The target is an OmpR/PhoB-type domain-containing protein from Vibrionales.

Target sequence: MNHTIDFSGLLIDTNSRTITNQQGNRIALRPQVLSVLCLLVENIGKPITKEHIIDVCWDGELSSPHALANVIYNLRNVFARLRTPHIQILTVTKFGYALSIKEGVLV

Starting nanobody, numbered sequentially along the chain: QLQLVESGGGLVQAGGSMRLSCAASGFTNIVAIGWHRQAPGKQRELVAKIISQLQIYDDSVKGRFTISRDNTKNTVYLQMNSLKVEDTAVYYCAADQRRYKNLDRYWGQGTQVTVSS

The predicted pose of the binder on its target:
Amino acid sequence: MNHTIDFSGLLIDTNSRTITNQQGNRIALRPQVLSVLCLLVENIGKPITKEHIIDVCWDGELSSPHALANVIYNLRNVFARLRTPHIQILTVTKFGYALSIKEGVLV
Amino acid sequence: QLQLVESGGGLVQAGGSMRLSCAASGFTNIVAIGWHRQAPGKQRELVAKIISQLQIYDDSVKGRFTISRDNTKNTVYLQMNSLKVEDTAVYYCAADQRRYKNLDRYWGQGTQVTVSS
């Protein structure tokens, strides 16, 4: 079974639970952060509701009231640390989140 | 029709191994697939699942169970090693499919796993 995900110049390794940029900078991801990232990458360019993210990644019940928002905050910091400004997590107000590659270039 | 069909359950002695299979038919865009279990008098709980290529395990089975997926046949497997009596439960296959803007969860009928001491 393949354990790597390659998107937009980043490599996710699901065995080591890391994300690496093309310069070799590597960041370890906590399990919940990685699971949300993988779901967003699987649906790149398409909004997913908060409820569906919670259903898939928390089996319907958050560990705390702010758990999802904290994960999204962490992922935004990860992309900043990897210096990938073309990769953004958009908040879709009263709906959920979308992973976007370059503003206005979603397919 | 969308269907999830589990197989491979049965009776096994503690310390033994068993492999469950779940065949998914009619699905076009599975975003997550895996296994839950429900022991008598308990809530259904996650055992293992795959999101994209990420394998996630409940702590109680980590190191003993392995989830894998054959994307060419839309089949997911659960290899269960070093089985314990507390692993006795009905095991359900579950899949999340993206349909346009919606994600829907589907369940199989379940397969009984009984671990005897």

All structures and binding outcomes here are computed predictions, not measurements.

## Variant 1: Q53V

With Q53V in CDR2, would the binder hold the target more firmly? Yes, far more firmly, by prediction. Glutamine rests against target N2 and I5 and makes a backbone hydrogen bond to T14. Valine gives up that bond but lies along the target from N2 through I5, while binder I50 leaves target M1. A compact nonpolar group may fit this stretch better. The variant becomes the incumbent, the design on which further substitutions are made.

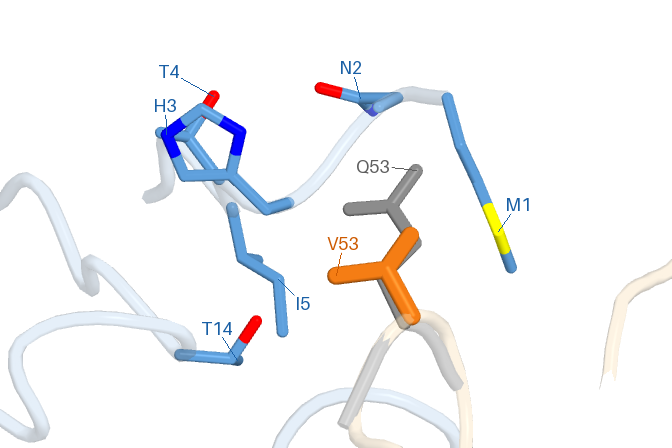
Q53V, with the old side chain gray, the new one orange, and target residues including N2, H3, T4, I5 and T14 blue. Only one of the repeated predictions is pictured each time, with dashes for its possible hydrogen bonds; the discussion ignores those that don't recur across predictions.

## Variant 2: I51S

What is I51S in CDR2 likely to do to binding? It is predicted to diminish it greatly. Isoleucine sits against the target's helical residues C38, L39 and V56; with serine, the binder cannot be placed reliably. A small polar group probably leaves this hydrophobic patch uncovered. I51 stays.

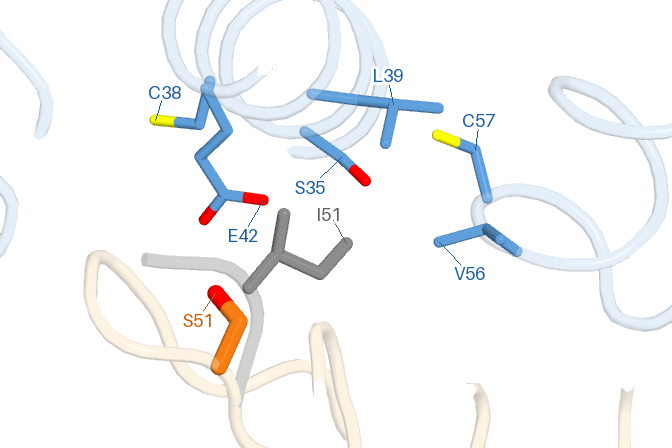
I51S beside target C38, L39 and V56.

## Variant 3: I30N

What is the binding consequence of I30N in CDR1? Predicted binding is sharply reduced, and the incumbent stands. Isoleucine only grazes target E42, yet asparagine leaves the complex without a dependable arrangement. So faint a contact does not explain the loss.

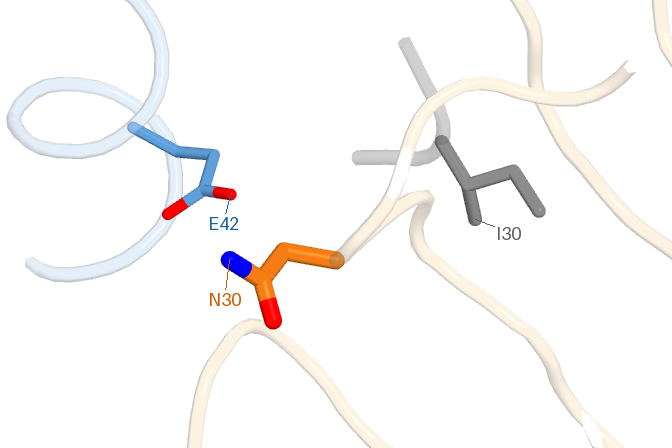
I30N laid onto the earlier design's pose, with target E42.

## Variant 4: R105P

Would R105P in CDR3 give a firmer hold? No, the modelled hold is far weaker. Arginine lightly brushes target D55, V56 and D59, and proline only D55. The binder shifts: its V31 leaves target E42, its L46 leaves target D59, and its K49 loses the salt bridge to D59. Lost charge and a constrained backbone may both contribute. R105 is kept.

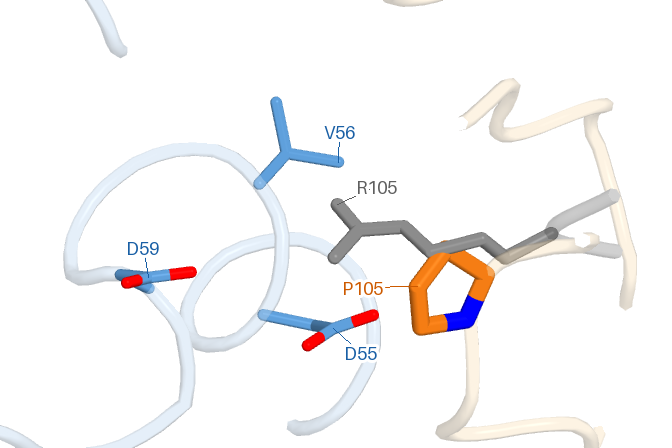
R105P with target D55, V56 and D59.

## Variant 5: K101L

How is K101L in CDR3 likely to affect binding? It is predicted to enhance it. Lysine skims target H52 and F95, and leucine only F95. Elsewhere, binder R98 gains a hydrogen bond to target N43, and binder V53 loses touch with target T4. Leucine's own contact explains little, so the benefit may come from how the loop settles. K101L joins Q53V in the incumbent.

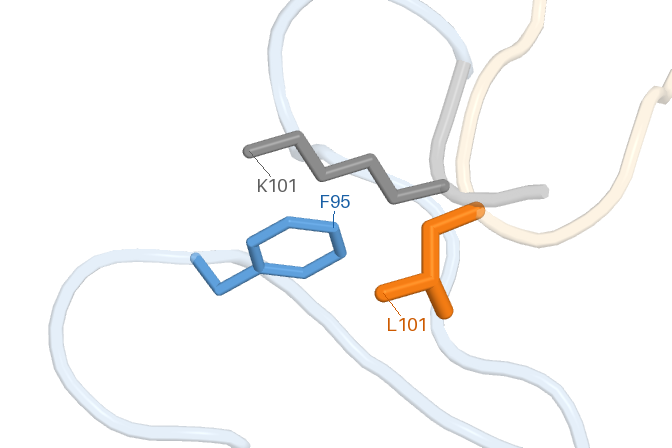
K101L near target F95.

## Variant 6: R105M

What does R105M in CDR3 mean for binding? Computed binding is reduced. In this incumbent, arginine hydrogen-bonds to the backbone of target D55. Methionine's side chain cannot donate that bond and finds no lasting partner, while binder L46 and K49 lose their contacts with target D59. Length alone seems insufficient beside these acidic residues, and the substitution is dropped.

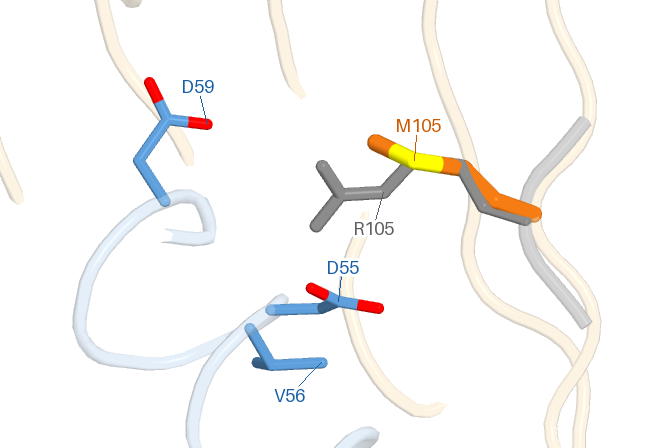
R105M alongside target D55, V56 and D59.

## Variant 7: L54N

Would the binder grip more tightly with L54N in CDR2? No, it is expected to grip far less tightly. Leucine nestles among target T14, L34, S35 and C38, whereas asparagine reaches only T14 and L34. The polar amide probably matches this surface poorly in both shape and chemistry. L54 remains.

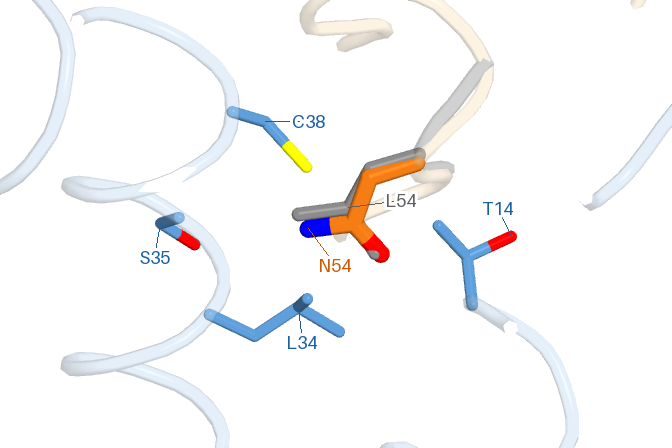
L54N among target T14, L34, S35 and C38.

## Variant 8: I51R

What is I51R in CDR2 likely to do to binding? The prediction is a steep decline. Isoleucine's fit against target C38, L39 and V56 gives way to an uncertain placement of the binder. A long, charged side chain is presumably hard to bury on this nonpolar patch. The incumbent is unchanged.

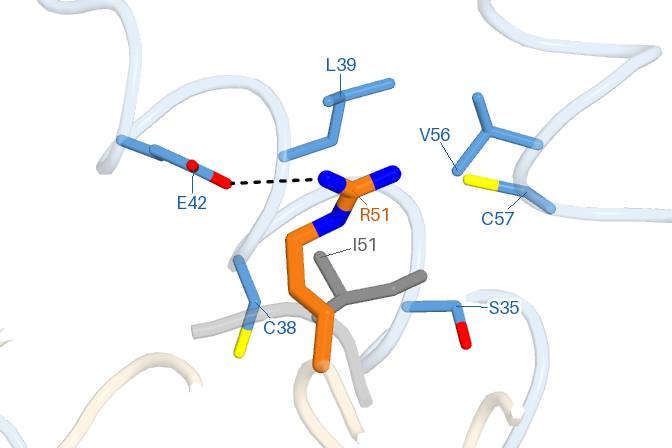
I51R with target C38, L39, V56 and their neighbors.

## Variant 9: V31R

What follows for binding from V31R in CDR1? Predicted binding is greatly reduced. Valine lies against target L39 and E42. Although arginine could in principle pair with that glutamate, no trustworthy arrangement emerges, perhaps because there is too little room. V31 is retained.

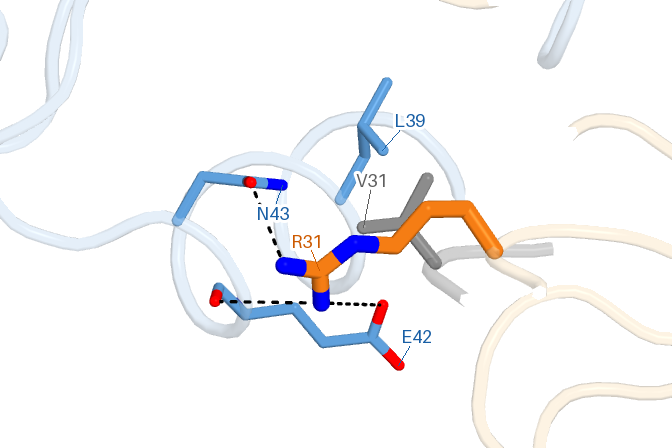
V31R beside target L39, E42 and N43.

## Variant 10: D104S

With D104S in CDR3, would the binder hold on more firmly? No, it is predicted to hold about as firmly as before. Neither aspartate nor serine engages the target consistently, which may be why removing the charge matters little. The incumbent keeps D104.

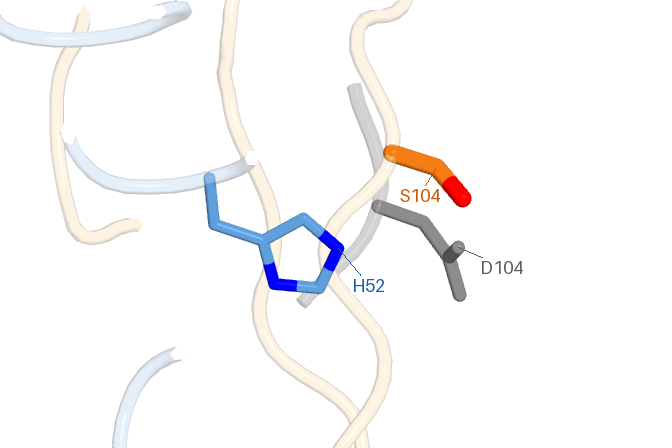
D104S shown with target H52.

## Variant 11: R105Y

How is binding likely to respond to R105Y in CDR3? It is expected to weaken. Tyrosine trades arginine's hydrogen bond to the target D55 backbone for a glancing touch. Binder L101 and L103 settle against target F95 and D55, respectively, but binder V31 loses target E42, and binder L46 and K49 again lose target D59. The added contacts apparently do not cover the losses, so R105 stays.

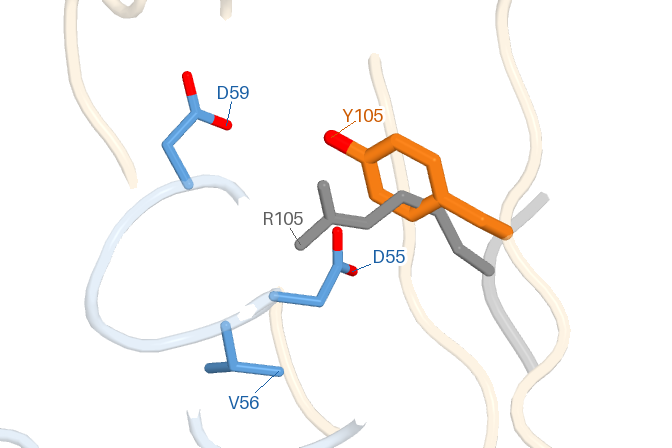
R105Y near target D55, V56 and D59.

## Variant 12: R98N

What is the binding consequence of R98N in CDR3? Modelled binding is reduced. Arginine hydrogen-bonds to target N43 and the P47 backbone, and leans on target K46 despite their shared positive charge. Asparagine engages only N43. Arginine's reach seems worth more than relief from the repulsion, and R98 is kept.

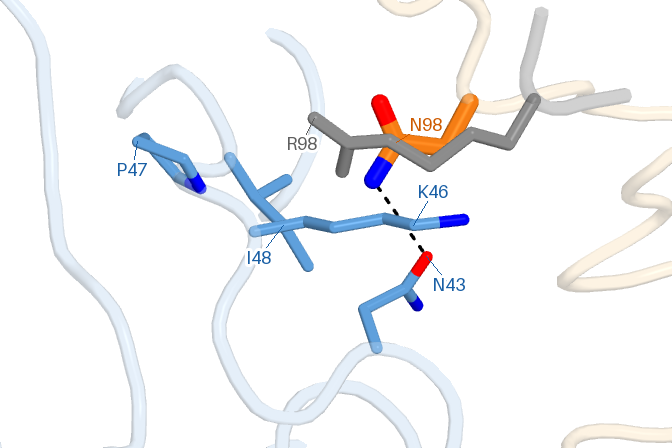
R98N with target N43, K46, P47 and I48.

## Variant 13: D96V

Would D96V in CDR3 make the hold firmer? Yes, much firmer in the prediction. Both side chains sit against target V56, but valine offers a hydrophobic partner and probably avoids the cost of stripping water from a carboxylate. Binder R105 also gains a salt bridge with target D55, although binder H36 loses a hydrogen bond to target D59. The incumbent now carries Q53V, K101L and D96V.

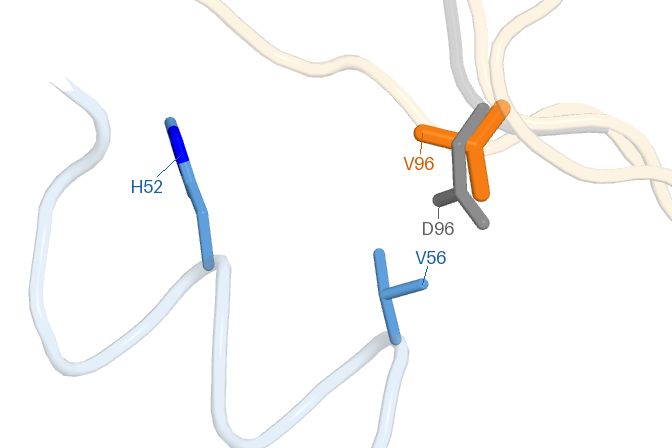
D96V beside target H52 and V56.

## Variant 14: L103I

What is L103I in CDR3 likely to do to binding? It is predicted to diminish it severely. Leucine rests on target H52; with isoleucine, the binder has no reliable position. The two are equal in size and both nonpolar, so branching nearer the backbone may spoil the fit or the loop's shape. L103 remains.

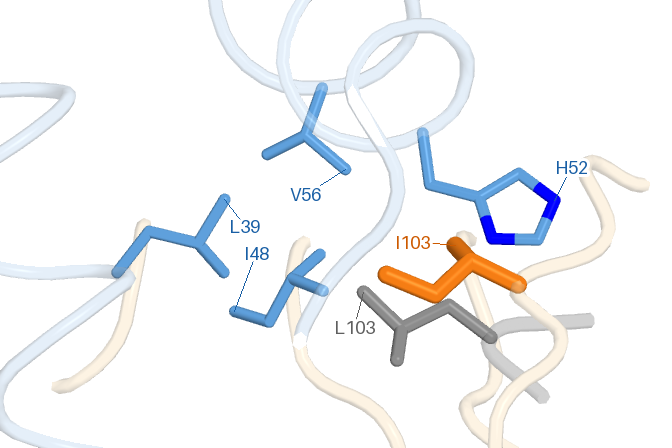
L103I with target L39, I48, H52 and V56.

## Variant 15: R98N with V96

What does R98N mean for binding now that the binder carries V96? Predicted binding is again reduced. This time asparagine hydrogen-bonds to both N43 and K46 of the target and lies against K46, but it still lacks arginine's bond to the target P47 backbone. That loss, common to both backgrounds, suggests that reaching P47 matters. The incumbent stands.

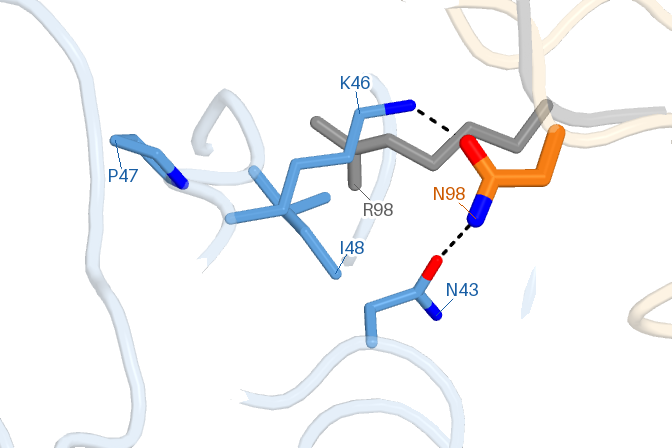
R98N alongside target N43, K46, P47 and I48.

## Variant 16: R105E

Would the binder cling more firmly with R105E in CDR3? No, far less firmly, as modelled. Arginine now forms a salt bridge with target D55, and glutamate yields no dependable complex. Repulsion between the new carboxylate and the target's acidic patch is a plausible cause. R105 is retained.

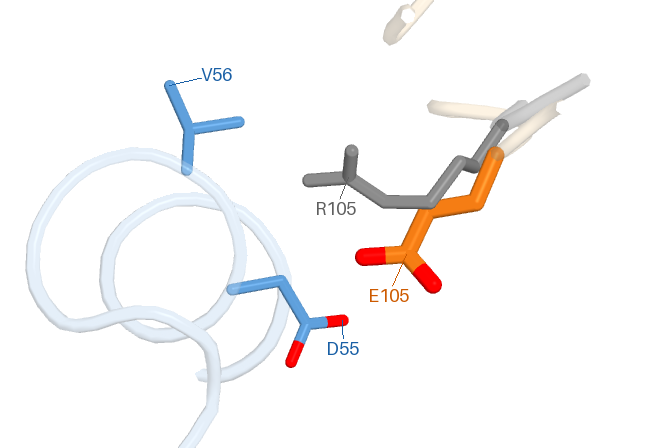
R105E beside target D55 and V56.

## Variant 17: L54I

How is L54I in CDR2 likely to affect binding? A large drop is predicted. Leucine contacts target T14, L34, S35 and C38, whereas isoleucine leaves the binding arrangement unresolved. Together with L54N, this suggests that the site needs leucine's shape and that hydrophobicity alone is insufficient. L54 stays.

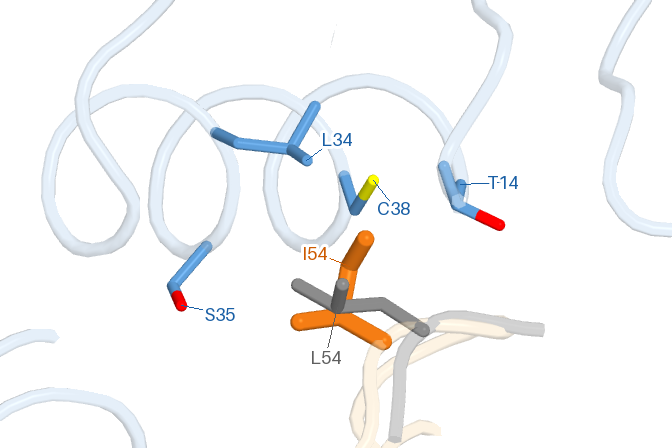
L54I among target T14, L34, S35 and C38.

## Variant 18: I51Q

What follows for binding from I51Q in CDR2? Computed binding is greatly reduced. Glutamine keeps contact with target V56 and hydrogen-bonds to the side chain and backbone of target S35, but abandons C38 and L39. Binder V31 also exchanges target L39 and E42 for V56. The new bonds seem a poor return for the lost hydrophobic fit, and the incumbent is unchanged.

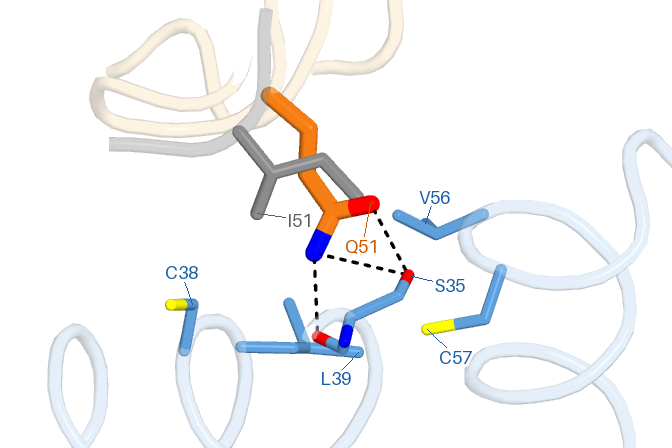
I51Q with target S35, C38, L39, V56 and C57.

## Variant 19: I51L

Would I51L in CDR2 tighten the hold? No, the predicted hold is weaker. Leucine preserves contact with target L39 and V56 but meets S35 in place of C38, and binder V31 loses target L39. Staying nonpolar may explain why the penalty is milder than for serine, arginine or glutamine, though isoleucine's shape still appears to fit best. I51 is kept.

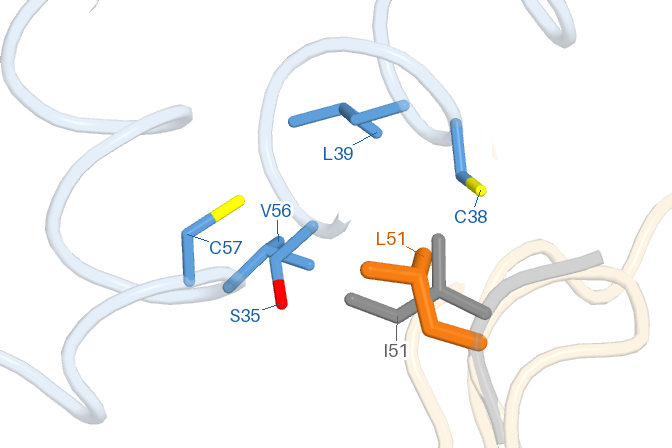
I51L beside target S35, C38, L39, V56 and C57.

## What the predictions favor

The best design overall carries Q53V, D96V and K101L. It is predicted to bind far better than the starting nanobody, and its interface is modelled with confidence.

Final sequence: QLQLVESGGGLVQAGGSMRLSCAASGFTNIVAIGWHRQAPGKQRELVAKIISVLQIYDDSVKGRFTISRDNTKNTVYLQMNSLKVEDTAVYYCAAVQRRYLNLDRYWGQGTQVTVSS

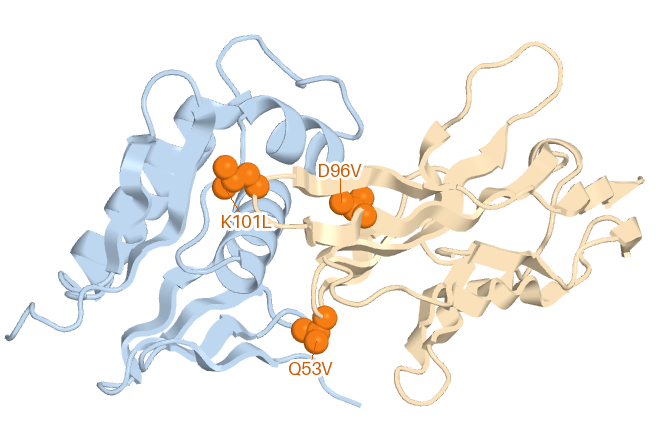
The whole final complex, with the target pale blue, the binder pale orange and the side chains that differ from the start as orange spheres.

The predictions favor a closely fitted nonpolar center against the target's helices. Binder I51 covers target C38, L39 and V56, binder L54 fits among target T14, L34, S35 and C38, and binder V31 meets target L39 and E42. In CDR3, V96 lies against target V56 and L103 against target H52. Valine is strongly preferred to aspartate at binder position 96, and to glutamine at 53, beside the target's N-terminal stretch. Leucine is preferred to lysine at binder position 101 and touches target P47 in the final model.

Around this center, the predictions favor long, positively charged side chains: binder R98 reaching target N43 and the P47 backbone, and binder R105 pairing with target D55. The contacts of binder L46 and K49 with target D59 are not tested directly, but they vanish in several weaker variants and look worth preserving. Binder position 104 tolerates serine.

The changes to avoid, on these predictions, are polar or charged residues in the nonpolar center, replacement of either arginine, and asparagine at binder position 30, whose importance the contacts leave unexplained. Even exchanging leucine and isoleucine lowers predicted binding at binder positions 51, 54 and 103, so this target appears to select for side-chain shape as well as hydrophobicity.